The target is bacteriohemerythrin: MIKWKEEYKIGVEQIDKQHQKLFEIANEAYELLKNDFCYDKFDRIIEILTQLRDYAIYHFKSEEEYMLSINYKGYPAQKEAHDSFVDKLNAVKLDTIDENQNQYILELLDFIINWISNHILGSDKLIVSQK

The starting antibody Fv, with heavy (H:) and light (L:) chains each numbered sequentially: VH: QVQLVQSGAEVKKPGASVKVSCKASGYTSTYDRNHWVRQAPGQGLEWMGYIKLRSGETKYHQNFKDRVTMTRDTSISTAYMELSRLRSDDTAVYYCARQSILKPGRNAFHYWGQGTTVTVSS VL: DIVMSQSPSSLSASVGDRVTITCKSSQSINLYGTPMLSLAWYQQKPGKSPKLLIYWADTLESGVPDRFSGSGSGTDFTLTISSLQPEDFATYYCQQSVTPTTFGQGTKLEIK

Folding the sequences together gives this model.
């Protein structure tokens, strides 16, 4: 799983904090998945995955508002990428996950974090380089 | 399409108990929480508690914790709320409401039953 | 319990009017240790169950007309109907779900 790195900062404090929080939420689920002594482990993991989805949606709204506030010309492409990823998150069948699917949960977390890190490095950094 | 269908109206005497059922149809998850909310005539909404459908874990509001029992039977997609030692001020419409993990905004109640009128009178 | 205070208790308006209803929480209702807000709005018509309109203070539930909007920060929140329609006459409730869940007392919107 990709870890948060300082090089992921784009220089917008609110957005940088939100990116960092996405990694923190995903890591909480990852660490709990490794814990064999947690009584309500999978119930708690599903709640954290739900939090991650909710926070990703909130984060994209914050980024879009920032982009509009600076009249960012790349806003339409960013909006489309965000909407496409949200559609993928909403299509995840969290309700079909059970205690025998540790590897699937791990792959889902890796997919989310890899997408976010690639989006930061490929797209979000362009927001601050406009001009 | 998710629907929550509740059991029919009940008339009870003070001191009795009532058990209301809430059956879900459509695609739902056992990771959802099933909440119970009541509304006395002409009054607002009063949260009573929830049950986690998968684990059976409950959380009750302090005003009801001594009189309410929430249970479920996941094999028939049904949640239950039982209120004991009924008083006349328990006369209300009782709603089940579902907090769904399948929708964004998981802390909101996305689905509501039609309500069950419980009348407590001498 | 976190107290949710709505204002006004009732409101008369005509079709086409812009309507604003307020809700105030007695304390912060942030989710997950973040600025996200555990604030929802529900519409209830006589004899019917409540219907979710808005969650996270400002996000429309799927299928809700865009004449409904929500806003707010800190402890102060508003629901706005930009151009009132005949089907919008109802009672509106705000809700927080940090712990335990509480509702505002309701705002009844009546035809003038």
């Amino acid at each position: 799983m990709i870890k948060w790195k300082e090089e992921y900062k784009i220089g917008v404090e609110q957005i940088d904090k939100q990116h960092q929080k996405l990694f923190e939420i995903a890591n909480e689920a990852y660490e709990l998945l490794k814990n064999d002594f947690c009584y309500d482990k999978f119930d708690r993991i599903i709640e954290i995955l739900t939090q991650l989805r909710d926070y990703a949606i909130y984060h994209f709204k914050s980024e879009e508002e920032y982009m509009l506030s600076i009249n960012y010309k790349g806003y339409p492409a960013q909006k489309e990428a965000h909407d496409s990823f949200v559609d993928k998150l909403n299509a995840v069948k969290l309700d079909t996950i059970d205690e025998n699917q540790n590897q699937y949960i791990l792959e889902l977390l890796d997919f989310i974090i890899n997408w976010i890190s690639n989006h930061i490095l490929g797209s979000d950094k362009l927001i601050v380089s406009q001009k | 399409q998710v629907q929550l269908v509740q059991s029919g109206a009940e008339v009870k005497k003070p001191g009795a108990s009532v058990k209301v059922s809430c059956k879900a149809s459509g695609y739902t998850s056992t990771y959802d929480r099933n909440h119970w909310v009541r509304q006395a005539p002409g009054q607002g909404l009063e949260w009573m508690g929830y049950i986690k459908l998968r684990s059976g874990e409950t959380k009750y509001h302090q005003n009801f914790k001594d009189r309410v029992t929430m249970t479920r039977d996941t094999s028939i997609s049904t949640a239950y709320m039982e209120l004991s030692r009924l008083r006349s001020d328990d006369t209300a419409v009782y709603y089940c409401a579902r907090q769904s993990i399948l929708k964004p905004g998981r802390n909101a109640f996305h689905y509501w039953g039609q309500g069950t009128t419980v009348t407590v009178s001498s | 319990d976190i107290v949710m205070s709505q204002s006004p208790s009732s409101l008369s308006a005509s079709v086409g009017d812009r309507v604003t209803i307020t809700c105030k929480s007695s304390q912060s209702i942030n989710l997950y240790g973040t600025p996200m807000l555990s604030l929802a709005w529900y519409q209830q018509k006589p004899g019917k169950s409540p219907k979710l309109l808005i969650y996270w203070a400002d996000t429309l539930e799927s299928g809700v007309p865009d004449r409904f909007s929500g806003s707010g920060s800190g402890t102060d929140f508003t629901l706005t109907i930009s151009s009132l329609q005949p089907e919008d006459f109802a009672t509106y409730y705000c809700q927080q779900s940090v712990t335990p869940t509480t509702f505002g007392q309701g705002t009844k919107l009546e035809i003038k």

All structures and binding changes described here are computational predictions, not laboratory measurements.

## Variant 1

L:Tyr32 hydrogen-bonds to the target's Lys21 and Asp54 and rests against Gln51, while L:Asp58 forms a salt bridge with target Lys61. What does L:Tyr32Leu/L:Asp58Ala do?

It is predicted to destabilize the complex severely, so the starting design remains the running best. No reliable binding pose emerges, but losing both a hydroxyl and a charge pair is a plausible cause.

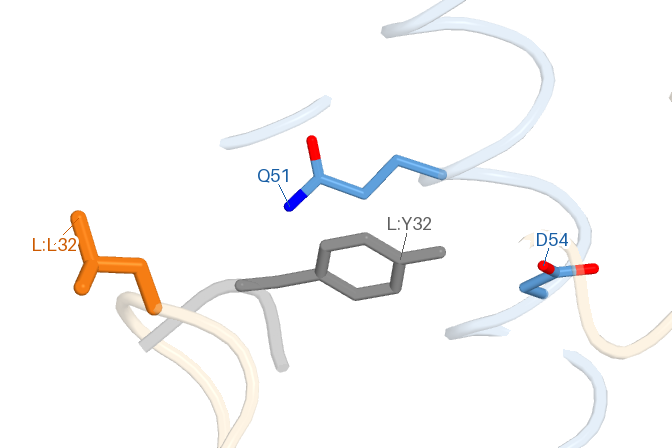
L:Tyr32Leu, with the old side chain in gray, the new one in orange, and target Gln51 and Asp54 in blue. Only one of the repeated predictions is pictured each time, with dashes for its possible hydrogen bonds; the discussion ignores those that don't recur across predictions.

## Variant 2

H:Lys52 has no lasting target contact, and L:Trp56 lies against the target's Asp54 and Ile57. How does H:Lys52Tyr/L:Trp56Arg fare?

It ranks far lower and is dropped. The pose is too uncertain to read, though arginine may be a poor substitute for a broad ring beside nonpolar Ile57.

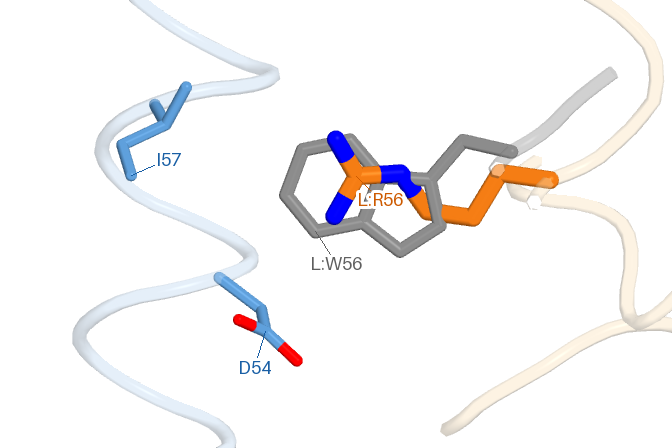
L:Trp56Arg with target Asp54 and Ile57.

## Variant 3

H:Ser55 makes no consistent contact with the target. What follows from H:Ser55Arg?

Predicted binding is improved, and this becomes the running best. The new arginine forms a salt bridge with target Asp43, as does neighboring H:Arg54. Its length and positive charge apparently let this loop engage an acidic patch that serine cannot.

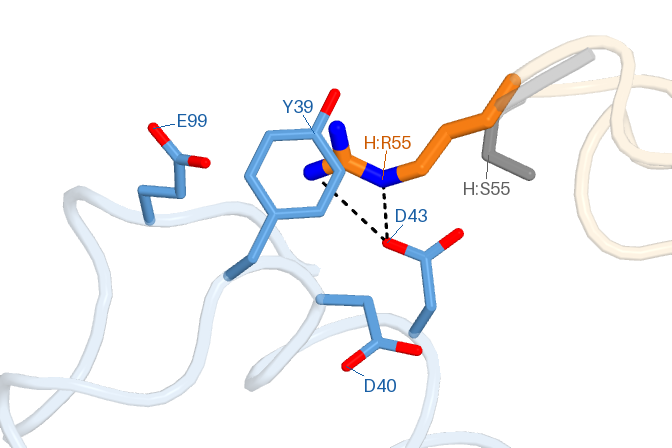
H:Ser55Arg with target Tyr39, Asp40, Asp43 and Glu99.

## Variant 4

H:Tyr31 touches the target's Asp43, Ile46 and Asp95 and hydrogen-bonds to its Ile97 backbone. What is the effect of H:Tyr31Gln?

Predicted affinity falls, so tyrosine stays. Glutamine keeps only the Ile46 contact. Although it can form hydrogen bonds, it probably cannot fill the space as an aromatic ring does.

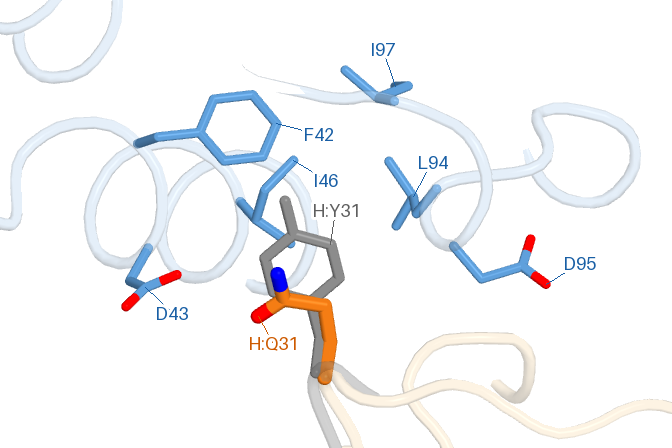
H:Tyr31Gln with target Asp43, Ile46, Asp95 and Ile97.

## Variant 5

H:Thr28 grazes target Asp95, and L:Met36 sits against target Asp54, Tyr55 and Tyr58. Where does H:Thr28Ile/L:Met36Leu rank?

It ranks lower than the running best and is set aside. H:Ile28 still only grazes Asp95, while L:Leu36 loses Tyr55, although L:Pro35 now meets both target tyrosines. Flexible, unbranched methionine may fit this surface better, but neither mutation is tested alone.

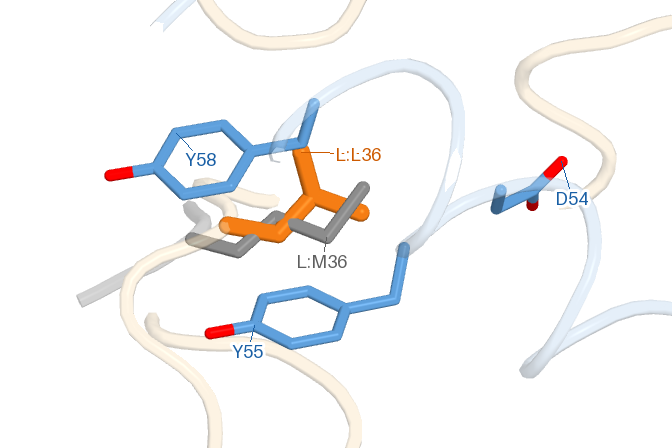
L:Met36Leu with target Asp54, Tyr55 and Tyr58.

## Variant 6

In the running best, L:Tyr32 touches target Gln51 and bonds through its backbone to target Lys21, while L:Pro35 brushes target Tyr58. What happens with L:Tyr32Phe/L:Pro35Tyr?

The pair is predicted to impair binding and is not kept. L:Phe32 now lies against the target's Lys17, Lys21 and Tyr55, with a backbone hydrogen bond to Tyr55, and L:Tyr35 finds no stable partner. Removing a hydroxyl and a rigid proline may reposition the loop unfavorably.

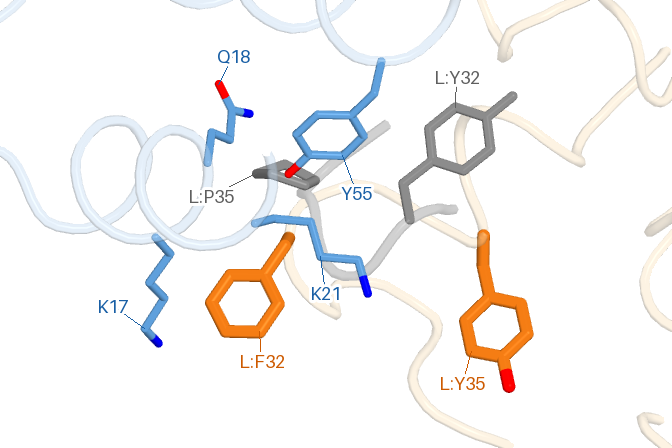
L:Tyr32Phe/L:Pro35Tyr with target Lys17, Gln18, Lys21 and Tyr55, the old binder overlaid on the new pose.

## Variant 7

H:Tyr27 hydrogen-bonds to target Asp95, which H:Ser29 also touches. How does H:Tyr27Gln/H:Ser29Lys compare?

Predicted binding is essentially unchanged, and the running best stands. Both new residues only skim Asp95, while H:Leu102 gains contact with it. The original contacts may be worth little, or the leucine may compensate.

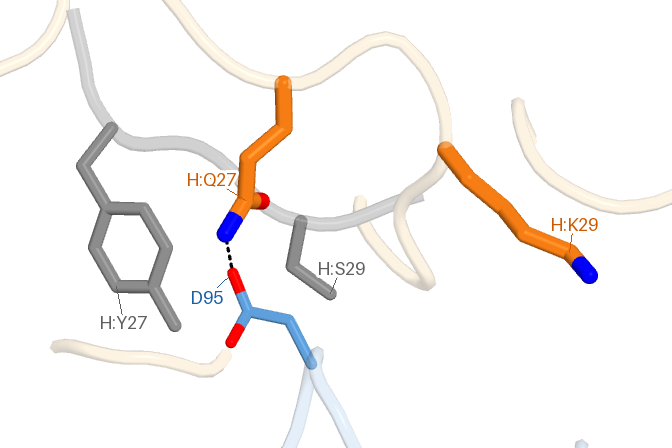
H:Tyr27Gln/H:Ser29Lys with target Asp95, the old binder overlaid on the new pose.

## Variant 8

H:Tyr31 contacts the target's Asp43, Ile46, Asp95 and Ile97 backbone. H:Arg106 hydrogen-bonds to target Thr50 and, through its backbone, to target Asp54. What does H:Tyr31Phe/H:Arg106Ser do?

Predicted affinity rises, and both mutations enter the running best. H:Phe31 gives up the Ile97 bond but adds target Phe42. H:Ser106 leaves Thr50 and bonds to Asp54 through both side chain and backbone. Either ring packing or a short, well-placed hydroxyl could account for the gain.

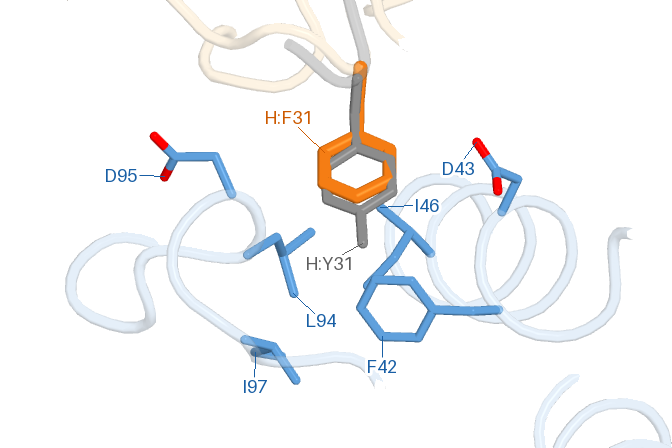
H:Tyr31Phe with target Phe42, Asp43, Ile46, Asp95 and Ile97.

## Variant 9

H:Ser106 bonds to target Asp54, and L:Met36 spans target Asp54, Tyr55 and Tyr58. What comes of H:Ser106Gly/L:Met36Ile?

Predicted binding is reduced, and the variant is discarded. L:Ile36 keeps methionine's partners, but H:Gly106 loses hold of the target, and H:Ile101, H:Pro104 and H:Gly105 also shed contacts. The cause could be a looser heavy-chain loop, the branched shape of isoleucine, or both.

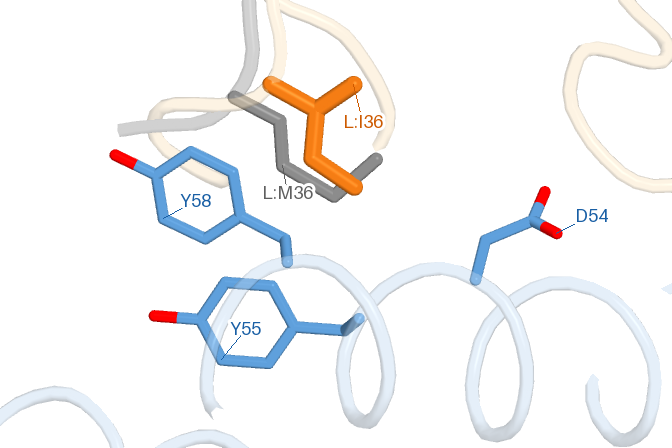
L:Met36Ile with target Asp54, Tyr55 and Tyr58.

## Variant 10

H:Tyr27 touches and hydrogen-bonds to target Asp95, while H:Ser106 holds target Asp54. Where does H:Tyr27Trp/H:Ser106Gly land?

It ranks about level with the running best, which is retained. H:Trp27 touches Asp95 without the bond, and H:Gly106 again has no stable partner. However, H:Ile101 gains target Glu47, and H:Leu102 gains target Arg53 and Leu94. Glycine thus seems tolerable here, perhaps because the loop finds other contacts.

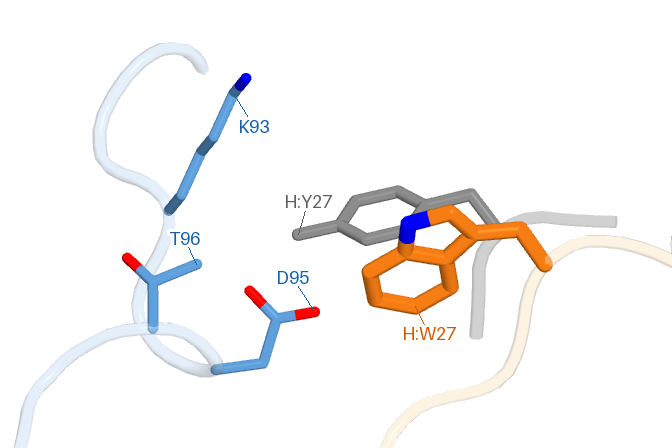
H:Tyr27Trp with target Lys93, Asp95 and Thr96.

## Variant 11

H:Phe31 rests on the target's Phe42, Asp43, Ile46 and Asp95, and H:Leu102 only brushes target Arg53 and Asp95. What is the result of H:Phe31Tyr/H:Leu102Trp?

It is predicted to stabilize the complex and becomes the running best. H:Trp102 settles among the target's Leu49, Thr50, Arg53, Leu89, Val92, Leu94, Leu108 and Ile112, and hydrogen-bonds to the Leu89 backbone. The restored H:Tyr31 bonds to target Gln101.

Tryptophan's large ring and NH group appear well matched to a mostly hydrophobic pocket with an available backbone carbonyl, although the two mutations' contributions cannot be separated.

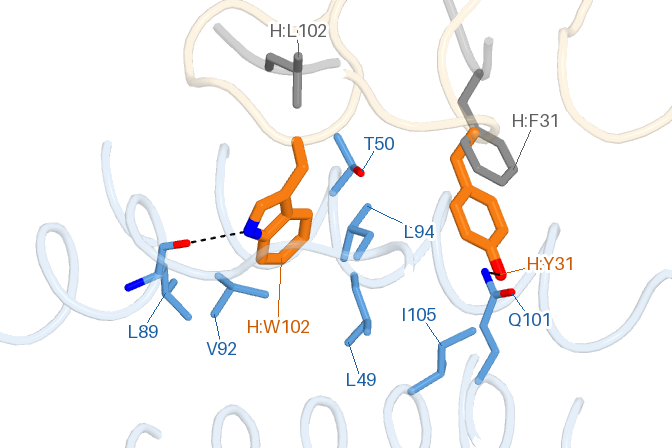
H:Phe31Tyr/H:Leu102Trp with target Leu49, Leu89, Val92, Leu94 and Gln101.

## Variant 12

H:Trp102 occupies that pocket, and H:Ser106 bonds to target Asp54. How does H:Trp102Leu/H:Ser106Phe fare?

Predicted affinity falls, leaving the running best in place. H:Leu102 touches only target Asp95, while H:Phe106 meets target Thr50 and makes a backbone bond to Asp54. The vacated pocket is a likely explanation, though replacing serine may contribute.

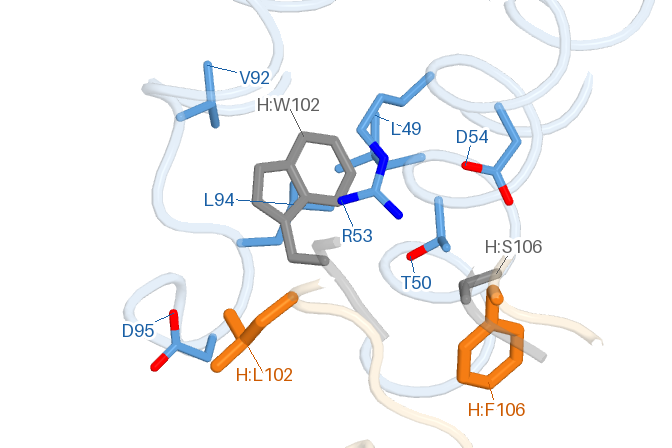
H:Trp102Leu/H:Ser106Phe with target Leu49, Thr50, Arg53, Asp54, Leu94 and Asp95.

## Variant 13

H:Ser29 hydrogen-bonds to target Asp95, and H:Trp102 reaches into the pocket to target Leu89. What does H:Ser29His/H:Trp102Tyr do?

It is predicted to impair binding and is not carried forward. H:His29 has no lasting contact, and H:Tyr102 lies against Asp95, much as leucine does. An aromatic ring alone seems insufficient for the pocket, which may need tryptophan's size and shape. The lost serine bond could also matter.

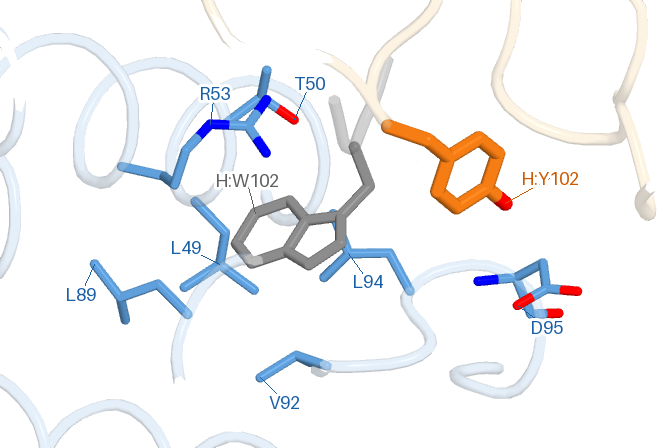
H:Trp102Tyr with target Leu49, Arg53, Leu89, Val92, Leu94 and Asp95.

## Variant 14

H:Tyr27 now lies against target Lys93 and bonds to the backbones of target Leu94 and Asp95. L:Thr34 touches target Lys21 and Tyr55. What follows from H:Tyr27His/L:Thr34Ser?

Predicted binding is about the same, so neither mutation is adopted. H:His27 keeps only Lys93 and L:Ser34 only Tyr55, suggesting that the lost contacts contribute little.

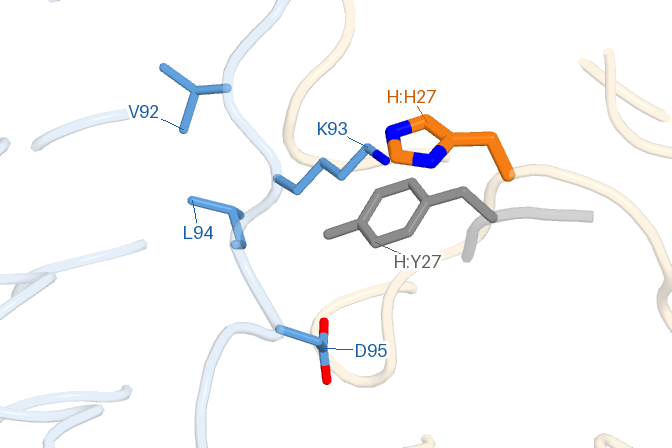
H:Tyr27His with target Val92, Lys93, Leu94 and Asp95.

## Variant 15

H:Tyr27 still contacts the target's Lys93, Leu94 and Asp95. What is the effect of H:Tyr27Ala?

Predicted affinity holds roughly steady, and the running best is kept. Alanine makes no stable target contact, which implies that the tyrosine is dispensable despite its hydrogen bonds. Such bonds may merely replace ones that water would otherwise make.

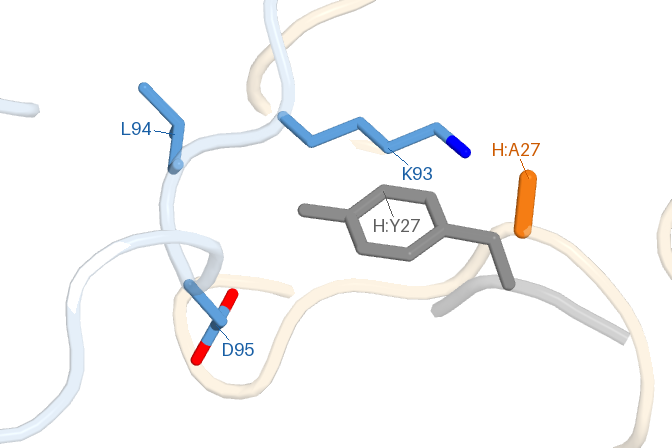
H:Tyr27Ala with target Lys93, Leu94 and Asp95.

## The final design

The overall best is variant 11, which ranks far higher than the start and differs from it by H:Ser55Arg/H:Leu102Trp/H:Arg106Ser.

Its sequence is: VH: QVQLVQSGAEVKKPGASVKVSCKASGYTSTYDRNHWVRQAPGQGLEWMGYIKLRRGETKYHQNFKDRVTMTRDTSISTAYMELSRLRSDDTAVYYCARQSIWKPGSNAFHYWGQGTTVTVSS VL: DIVMSQSPSSLSASVGDRVTITCKSSQSINLYGTPMLSLAWYQQKPGKSPKLLIYWADTLESGVPDRFSGSGSGTDFTLTISSLQPEDFATYYCQQSVTPTTFGQGTKLEIK

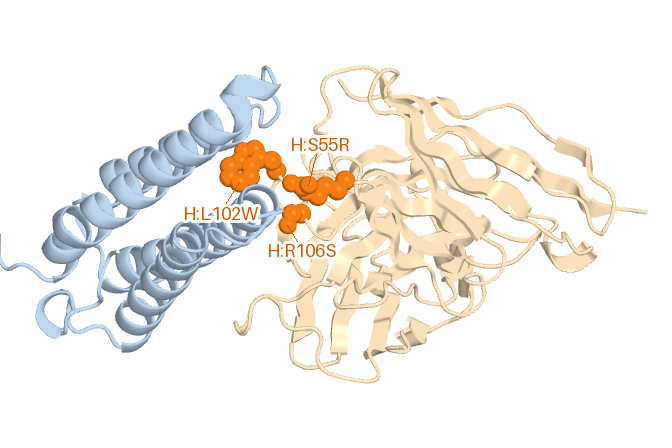
The final complex, with the target in pale blue, the binder in pale orange, and the side chains that differ from the start as orange spheres.

## What this target wants

The predictions favor tryptophan at H:102, filling the hydrophobic pocket around target Leu49, Leu89 and Leu94, and an aromatic ring at H:31 against target Ile46. They also favor positive charge facing the acidic patch: H:Arg55 and H:Arg54 pair with target Asp43, while H:Arg33 and H:Lys52 pair with target Glu47. Serine at H:106 suits target Asp54, though its own benefit is never isolated.

On the light chain, the predictions favor keeping L:Tyr32, L:Met36 and L:Trp56 around target Asp54, and L:Asp58 opposite target Lys61. All of that evidence comes from paired mutations.

Lower-ranked designs point to what to avoid: leucine or tyrosine at H:102, glutamine at H:31, branched side chains at L:36 and arginine at L:56. By contrast, H:27 accepts side chains from alanine to tryptophan with little change in predicted binding.